# Side-chain substitutions in an antibody Fv modelled against TusD

The target is the sulfurtransferase TusD from Litorivicinus lipolyticus: MKPYSLLISHESDATALDIARAMQATHQGLYRLFFFQAGVSQLNTNCYPTAGQSMAEQWSDFFAATQVDALACVTSALARGVLDTTQATKLGRHPTLCAGAALGGLGQLADAYEHSRVVHIK

The starting Fv is: VH: EVQLVESGGGLVQPGGSLRLSCVASGFDFIIHTMNWVRQAPGKGLEWLSYILQSGSRIYYADSVKGRFTISRDNAKNSMYLQMNSLRAEDTAVYYCVRSGFLFADDRGGVILDSWGQGTLVTVSS VL: DIVMTQSPLSLPVTPGEPASISCRSSQSLLRGGRILLDWYLQKPGQSPQLLIYLASNRASGVPDRFSGSGSGTDFTLKISRVEAEDVGVYYCMQTLGPYTFGQGTRLEIK

This is the structural model for those sequences.
Amino acid sequence: MKPYSLLISHESDATALDIARAMQATHQGLYRLFFFQAGVSQLNTNCYPTAGQSMAEQWSDFFAATQVDALACVTSALARGVLDTTQATKLGRHPTLCAGAALGGLGQLADAYEHSRVVHIK
Amino acid sequence: EVQLVESGGGLVQPGGSLRLSCVASGFDFIIHTMNWVRQAPGKGLEWLSYILQSGSRIYYADSVKGRFTISRDNAKNSMYLQMNSLRAEDTAVYYCVRSGFLFADDRGGVILDSWGQGTLVTVSS
Amino acid sequence: DIVMTQSPLSLPVTPGEPASISCRSSQSLLRGGRILLDWYLQKPGQSPQLLIYLASNRASGVPDRFSGSGSGTDFTLKISRVEAEDVGVYYCMQTLGPYTFGQGTRLEIK
Repeated sequence: MKPYSLLISHESDATALDIARAMQATHQGLYRLFFFQAGVSQLNTNCYPTAGQSMAEQWSDFFAATQVDALACVTSALARGVLDTTQATKLGRHPTLCAGAALGGLGQLADAYEHSRVVHIK
Repeated sequence: EVQLVESGGGLVQPGGSLRLSCVASGFDFIIHTMNWVRQAPGKGLEWLSYILQSGSRIYYADSVKGRFTISRDNAKNSMYLQMNSLRAEDTAVYYCVRSGFLFADDRGGVILDSWGQGTLVTVSS
Repeated sequence: DIVMTQSPLSLPVTPGEPASISCRSSQSLLRGGRILLDWYLQKPGQSPQLLIYLASNRASGVPDRFSGSGSGTDFTLKISRVEAEDVGVYYCMQTLGPYTFGQGTRLEIK
């Protein structure tokens, strides 16, 4: 049976993270987390809540613990100021993408559909 | 039963190249990060590289960065290590190693849960 | 890279006596409520096997005479009563950054 992947397009709640934790606890594991559209904002270290740990910090802790393949759509990310070191340097900005994630393209989303069961969390 | 079988080791001259292979069976290869770890004769363990499930992200130890290239072919349940510009200090047994995941309470972590038998690489004049 | 330093490097022990192995990291291994440190045993002629994960948790099948402890940068593996089957080289390893092992501690029966 194919593993699961998550396509995450909703901004700012812990639903996707809670589902990822639950799926990691199953025997099937996670193939890929792909953050798309508004979902990339969850990985922005400049998004700060009024209290508690940011979503970017929570995701980074999950990525560090699990080493899941976590990618953010490059187009969605650039449009929302979510930048890795390479893109930040090109734009004269500071990196904002949390540790443990990388930028990726729609080809890697297509790869997830080929090799896993993709669940879209809107 | 999890099996990891390395091959491709042998004798090579300094400056030469060698390609190691690891064939996996008994588990779902595409959901596991895979690693290379080496051990020089009479010495300790040295982690070299890992490659995430799809091959999209790769990490190297400083000692081999720029000289070694890890890759995987998920259709063949195989992982590879291309070793270029070999040096005498690269002489070692090379292990193919699977990453696993274990929980302590509600938090988990990555561990190295399955190791092959190793393949010997000797770099000598 | 995170440097892992073990002591002692050689540990001769009389059977039935306790043993203690120290591991020190060059930076804290605490991340997200987890201590990213594992212990492995390589018995003579064998591949390494996991003993302890996340600093203090015994892997499946590991006898309860093995225990791990520590925090931050200082970690200890203890064997309450050494048996002949415990001979081998013990390694600590961190998984916070690019993985690094300690130098290894060779436990021998004297």

The site combines helical residues around target Ala25 and Asp61–Thr66, a loop-and-strand stretch from Gln67 to Leu71, and a patch around Pro3 and Tyr31. Binder residues are marked heavy or light and numbered sequentially along each chain. All structures and outcomes are computed; none is measured. Each round is compared with the reference, the best design up to that point.

## Round 1

With tyrosine in place of heavy Asp28, phenylalanine in place of heavy Gln53 and isoleucine in place of light Arg31, the Fv is predicted to bind far worse. In the reference, Asp28 grazes target Met1 and Pro3, Gln53 rests on target Tyr31, and Arg31 forms a salt bridge with target Asp61. The variant has no reliable pose, and the cause cannot be isolated. The starting design remains the reference.

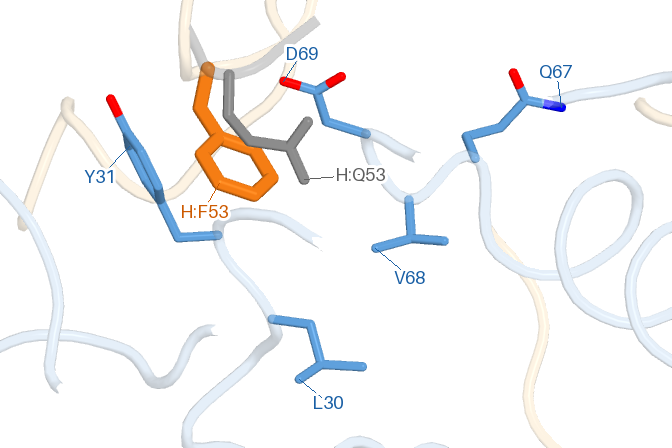
Phenylalanine in place of heavy Gln53 near target Tyr31 and Gln67–Asp69, with the old side chain gray, the new one orange and target residues blue. Each close-up shows one of several predicted models, with close polar atoms joined by dashes; the text counts only contacts that most of the models share.

## Round 2

Glycine in place of heavy Ser54 is predicted to be advantageous. Serine hydrogen-bonds to target Arg32 and Asp69, whereas glycine bonds to Asp69 through its backbone. Neighboring contacts shift, with heavy Gln53 gaining a bond to the Asp69 backbone. Removing the side chain may let CDR-H2 settle against the target. This variant becomes the reference.

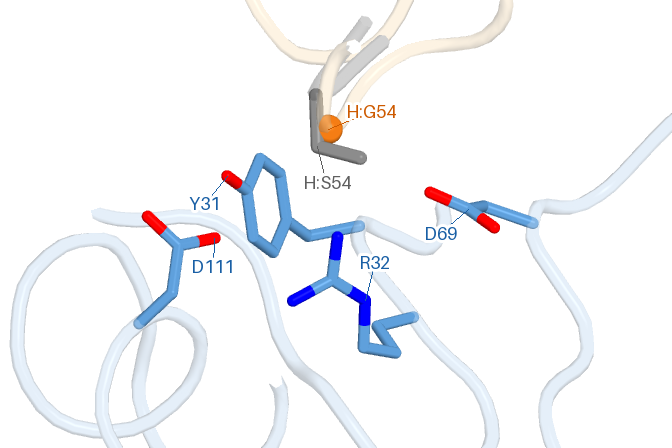
Glycine in place of heavy Ser54, near target Arg32 and Asp69.

## Round 3

Glutamate in place of heavy Arg57 is predicted to be severely damaging. Arginine bonds to the backbone of target Ala70 and Gly100 and lies against Leu71 and Ala102. The variant cannot be placed with confidence and is dropped. Glutamate cannot donate such bonds and probably repels nearby target Asp69.

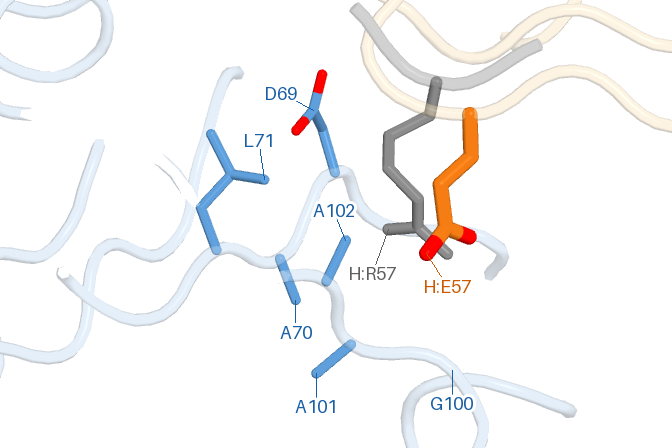
Glutamate in place of heavy Arg57, near target Asp69, Ala70 and Gly100.

## Round 4

Methionine in place of heavy Asp28 is computed to be favorable. Aspartate only brushes target Met1 and Pro3, while methionine packs against target Pro3 and Gln28. A flexible nonpolar chain plausibly suits the proline ring better than a carboxylate does. The substitution is kept.

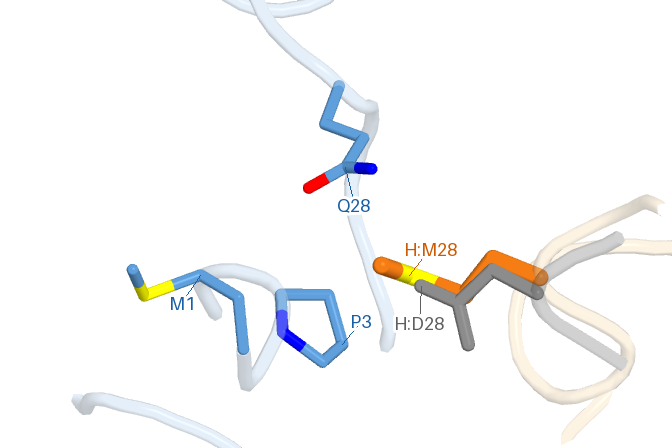
Methionine in place of heavy Asp28, near target Met1, Pro3 and Gln28.

## Round 5

Valine in place of heavy Thr33 is predicted to be tolerated, with no clear gain. These similarly shaped residues both lean on target Gln67, suggesting that the hydroxyl is dispensable. The reference keeps threonine.

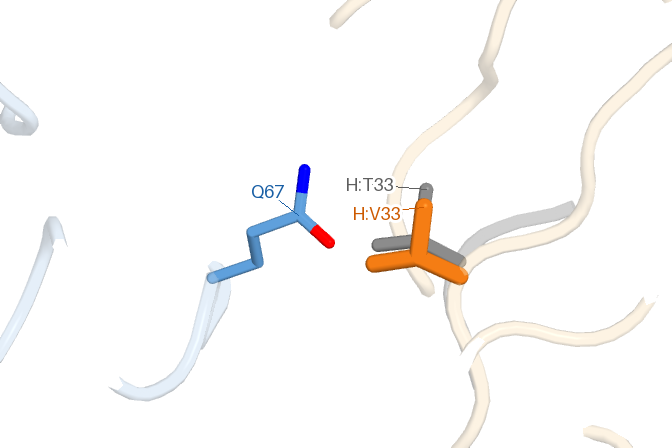
Valine in place of heavy Thr33, beside target Gln67.

## Round 6

Glutamine in place of heavy Arg57, threonine in place of heavy Ser99 and serine in place of light Gly32 together are predicted to be advantageous. Gln57 trades a salt bridge with target Asp69 for a hydrogen bond, keeping the Ala70 backbone bond but losing that to Gly100. Ser32 adds a hydrogen bond to target Asp61, and heavy position 99 still only skims target Gln67. Credit cannot be divided, but position 57 apparently needs no positive charge. All three are carried forward.

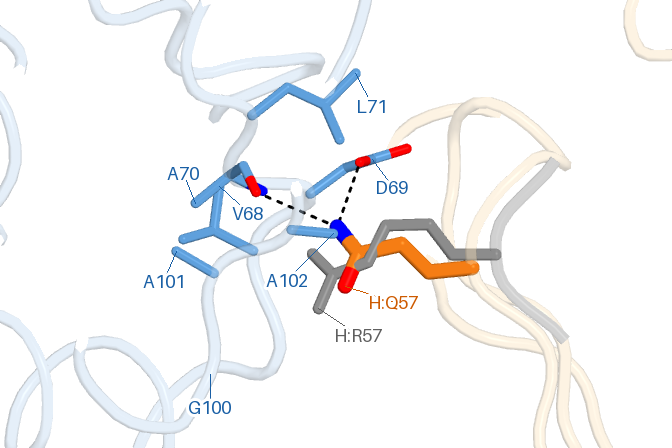
Glutamine in place of heavy Arg57, near target Asp69, Ala70 and Ala102.

## Round 7

With threonine in place of heavy Ile31, valine in place of heavy Thr33 and threonine in place of heavy Ser56, the Fv is predicted to bind better. Thr31 preserves packing on target Pro3, Gly29 and Leu30. Val33 stays against target Gln67 but gives up a hydrogen bond, and position 56 remains peripheral. Elsewhere, heavy Gln53 bonds to the Gln67 backbone and light Arg34 packs on target Ala65. The source of the gain is unclear, since Val33 alone was neutral earlier. This design becomes the reference.

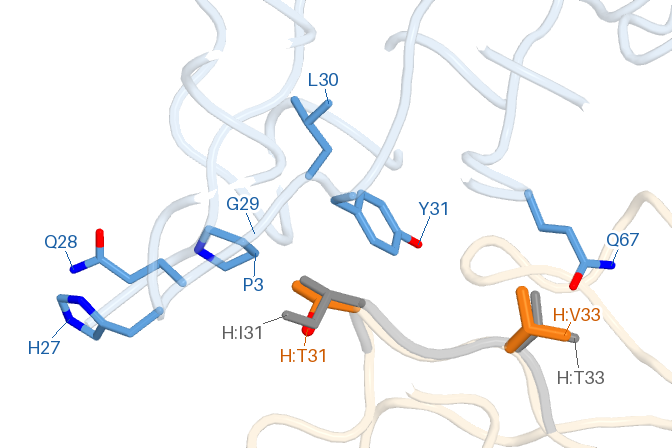
Threonine in place of heavy Ile31 and valine in place of heavy Thr33, near target Pro3, Gly29, Leu30 and Gln67.

## Round 8

Alanines in place of heavy Gly108 and Gly109, with arginine in place of light Tyr99, are computed to be neutral. Both heavy positions stay at the fringe of target Ala65. Arginine, also a hydrogen-bond donor, preserves the bond to target Gln67 without tyrosine's packing. The reference is unchanged.

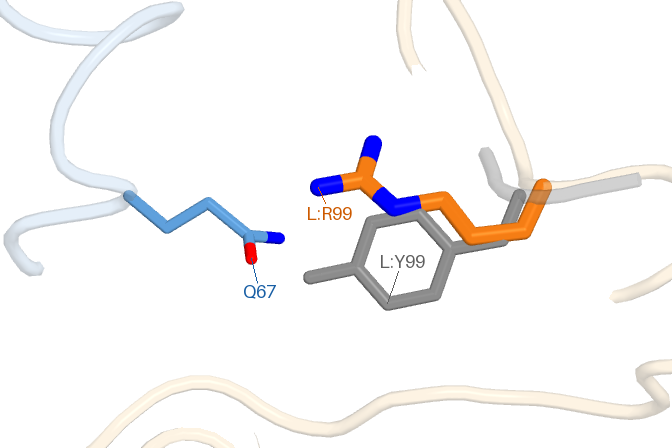
Arginine in place of light Tyr99, beside target Gln67.

## Round 9

Isoleucine in place of heavy Phe103, serine in place of heavy Gly108 and valine in place of light Leu30 are predicted to be tolerated. Isoleucine covers target Ala25 as phenylalanine does, Ser108 scarcely reaches target Ala65 and Thr66, and neither residue at light position 30 holds a lasting contact. None is adopted.

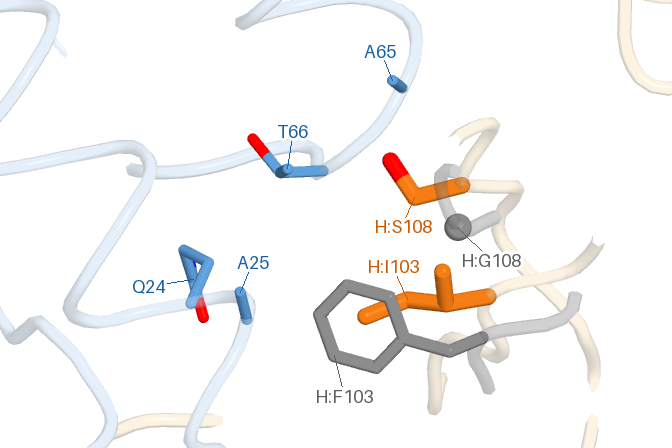
Isoleucine in place of heavy Phe103 and serine in place of heavy Gly108, near target Ala25, Ala65 and Thr66.

## Round 10

With arginine in place of heavy Ile30, serine in place of heavy Gly54 and lysine in place of light Arg31, the Fv is predicted to bind more weakly. Lysine keeps the salt bridge to target Asp61 but leaves Ala64, and serine adds a bond to target Asp69. Heavy positions 28, 30 and 31 all lose their packing on target Pro3. Uncovering the proline may be costly, as may reversing round 2. The reference stands.

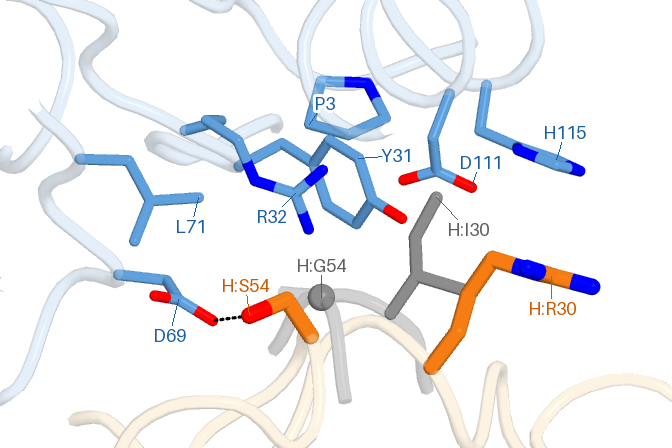
Arginine in place of heavy Ile30 and serine in place of heavy Gly54, near target Pro3, Tyr31, Asp69 and His115.

## Round 11

Glutamine in place of heavy Met28, valine in place of heavy Thr31 and glutamate in place of heavy Thr99 are computed to be unfavorable. Glutamine still meets target Pro3 and adds a bond to the Met1 backbone, while valine loses target Leu30. Glutamate, like threonine, hardly contacts target Gln67. These modest shifts do not clearly explain the decline, and the set is discarded.

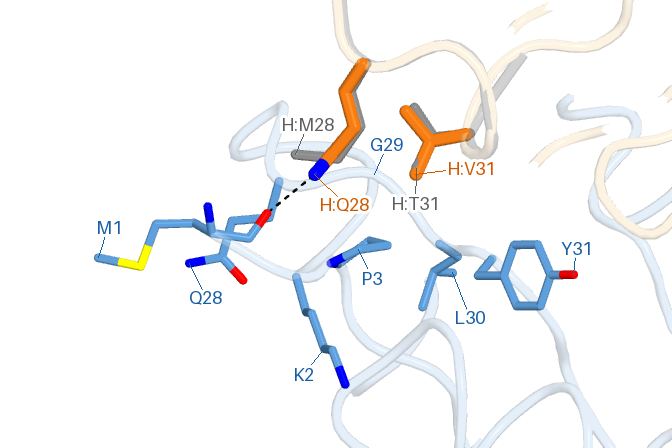
Valine in place of heavy Thr31 and glutamine in place of heavy Met28, near target Met1, Pro3 and Leu30.

## Round 12

With serine in place of heavy Thr31, phenylalanine in place of heavy Gln53 and tyrosine in place of heavy Gly54, the Fv is far less likely to bind, by the model. No dependable pose emerges. In the reference, which is retained, Thr31 covers target Pro3, Gln53 bonds to the backbone of target Gln67 and Asp69, and Gly54 bonds to Asp69. Phenylalanine cannot make glutamine's side-chain bonds, and tyrosine may crowd the loop.

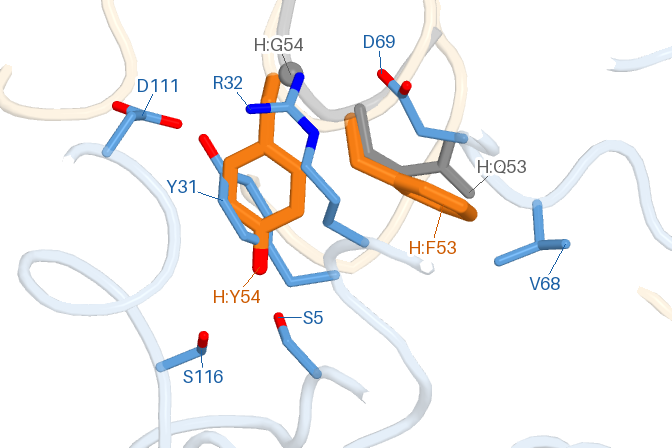
Phenylalanine in place of heavy Gln53 and tyrosine in place of heavy Gly54, overlaid on the earlier design's pose near target Tyr31, Arg32 and Asp69.

## Round 13

Isoleucine in place of heavy Leu52, histidine in place of heavy Gly54 and aspartate in place of light Tyr99 are predicted to be strongly damaging. The original heavy residues engage target Asp69, and the tyrosine engages target Gln67. The variant's placement is uncertain, and it is set aside. A ring at position 54 is again suspect, though never tested alone.

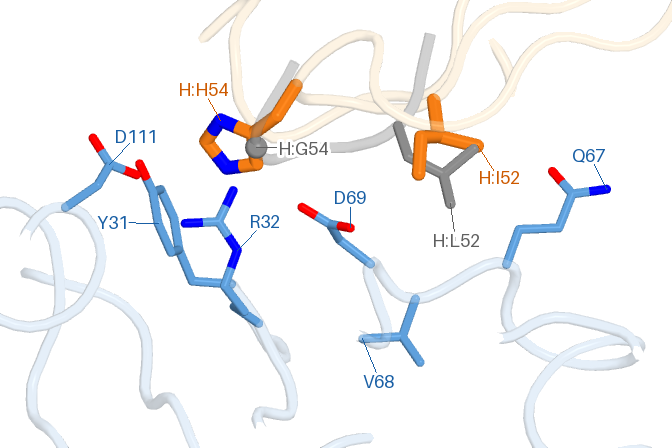
Histidine in place of heavy Gly54 and isoleucine in place of heavy Leu52, near target Arg32 and Asp69.

## Round 14

Isoleucine in place of heavy Phe103, on its own, is computed to make little difference. Either residue packs against target Ala25, so this contact seems to need nonpolar bulk but no aromatic ring. Phenylalanine stays.

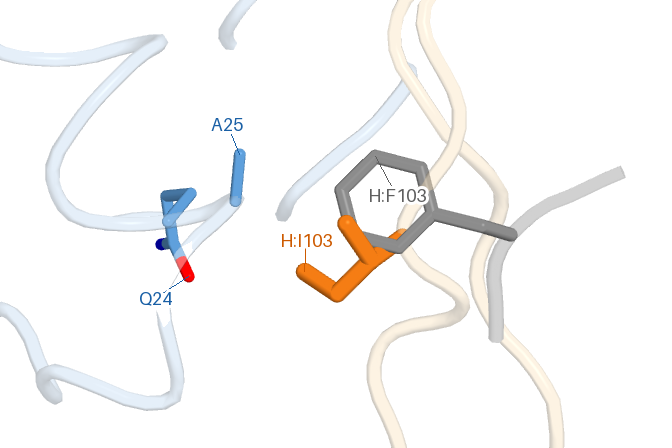
Isoleucine in place of heavy Phe103, near target Gln24 and Ala25.

## Round 15

Serines in place of heavy Thr56 and Thr99, with glutamine in place of light Arg31, are predicted to be tolerated. Ser56 gains a hydrogen bond to target Gln108, and Ser99 remains marginal. Glutamine forfeits the salt bridge to target Asp61, so that bridge is either dispensable or compensated here. The reference does not change.

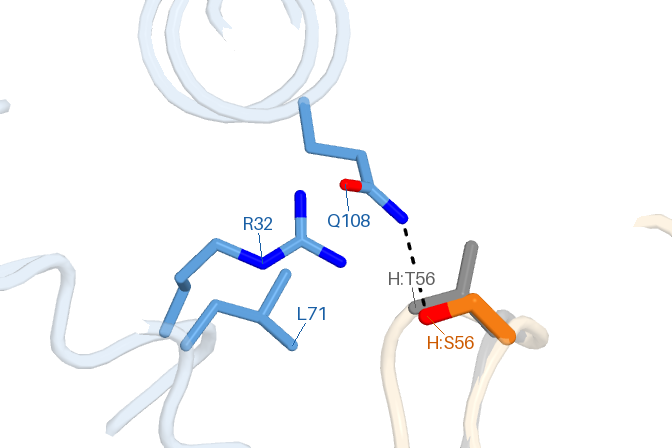
Serine in place of heavy Thr56, near target Arg32, Leu71 and Gln108.

## Round 16

Tyrosine in place of heavy Val110 is computed to be highly unfavorable. Valine sits against target Thr66 and Gln67. Tyrosine extends this packing to Ala64 and Ala65 and bonds to the Ala64 backbone, but light Ser32 and Tyr99 lose their packing. Those losses also occur in neutral rounds, so the contacts do not explain the penalty; the ring may simply be too large. Valine is kept.

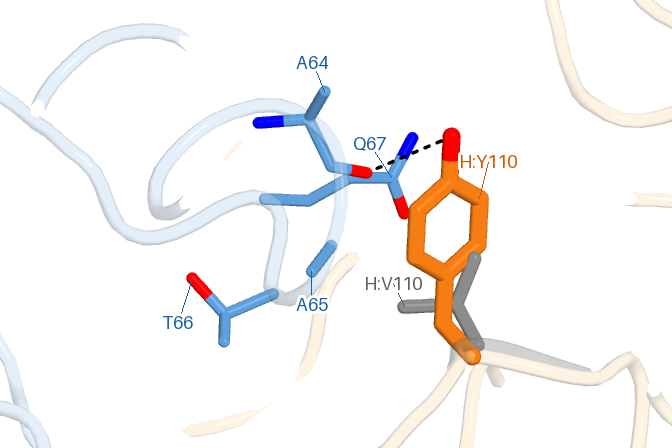
Tyrosine in place of heavy Val110, near target Ala64–Gln67.

## Round 17

With threonine in place of light Ser32, the Fv is predicted to bind about equally well. Both hydroxyl-bearing residues bond to and pack against target Asp61, and the extra methyl adds no evident benefit. Serine remains.

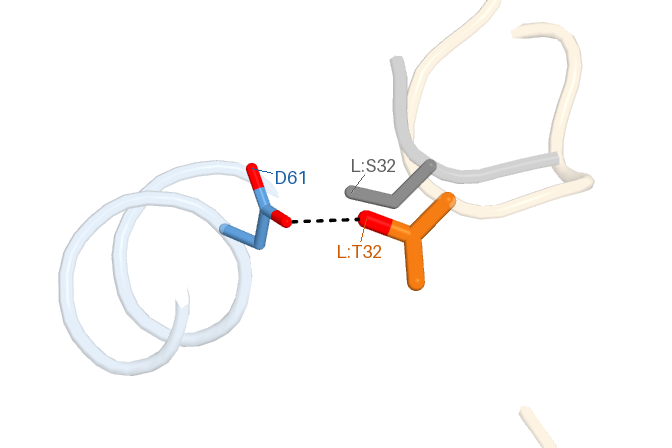
Threonine in place of light Ser32, beside target Asp61.

## Final design

The best design is that of round 7, which has a confidently modelled interface and is predicted to bind far better than the start. It carries heavy Met28, Thr31, Val33, Gly54, Thr56, Gln57 and Thr99, and light Ser32.

Its sequence is: VH: EVQLVESGGGLVQPGGSLRLSCVASGFMFITHVMNWVRQAPGKGLEWLSYILQGGTQIYYADSVKGRFTISRDNAKNSMYLQMNSLRAEDTAVYYCVRTGFLFADDRGGVILDSWGQGTLVTVSS VL: DIVMTQSPLSLPVTPGEPASISCRSSQSLLRSGRILLDWYLQKPGQSPQLLIYLASNRASGVPDRFSGSGSGTDFTLKISRVEAEDVGVYYCMQTLGPYTFGQGTRLEIK

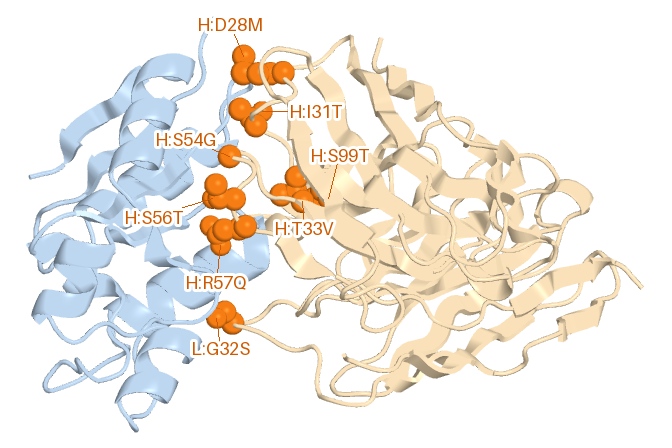
The final complex, with the target pale blue, the binder pale orange and side chains that differ from the start as orange spheres.

## What the target wants from a binder

The predictions favor a close polar fit along target Gln67–Ala70. Heavy Gln53 and Gln57 supply hydrogen bonds to the target backbone, with glycine at heavy position 54 beside Asp69. Heavy Tyr50 and light Tyr99 bond to target Gln67, and compact heavy Val33 and Val110 pack against it.

Around this center, the models favor nonpolar cover of target Pro3 by heavy Met28 and Ile30, assisted by Thr31. Target Ala25 accepts phenylalanine or isoleucine at heavy position 103, and target Asp61 accepts serine or threonine at light position 32.

The clearest things to avoid are glutamate at heavy position 57 and tyrosine at heavy position 110. Rings at heavy positions 53 and 54 also appear unfavorable, although they were tried only in combinations. Added contacts alone do not ensure tighter predicted binding.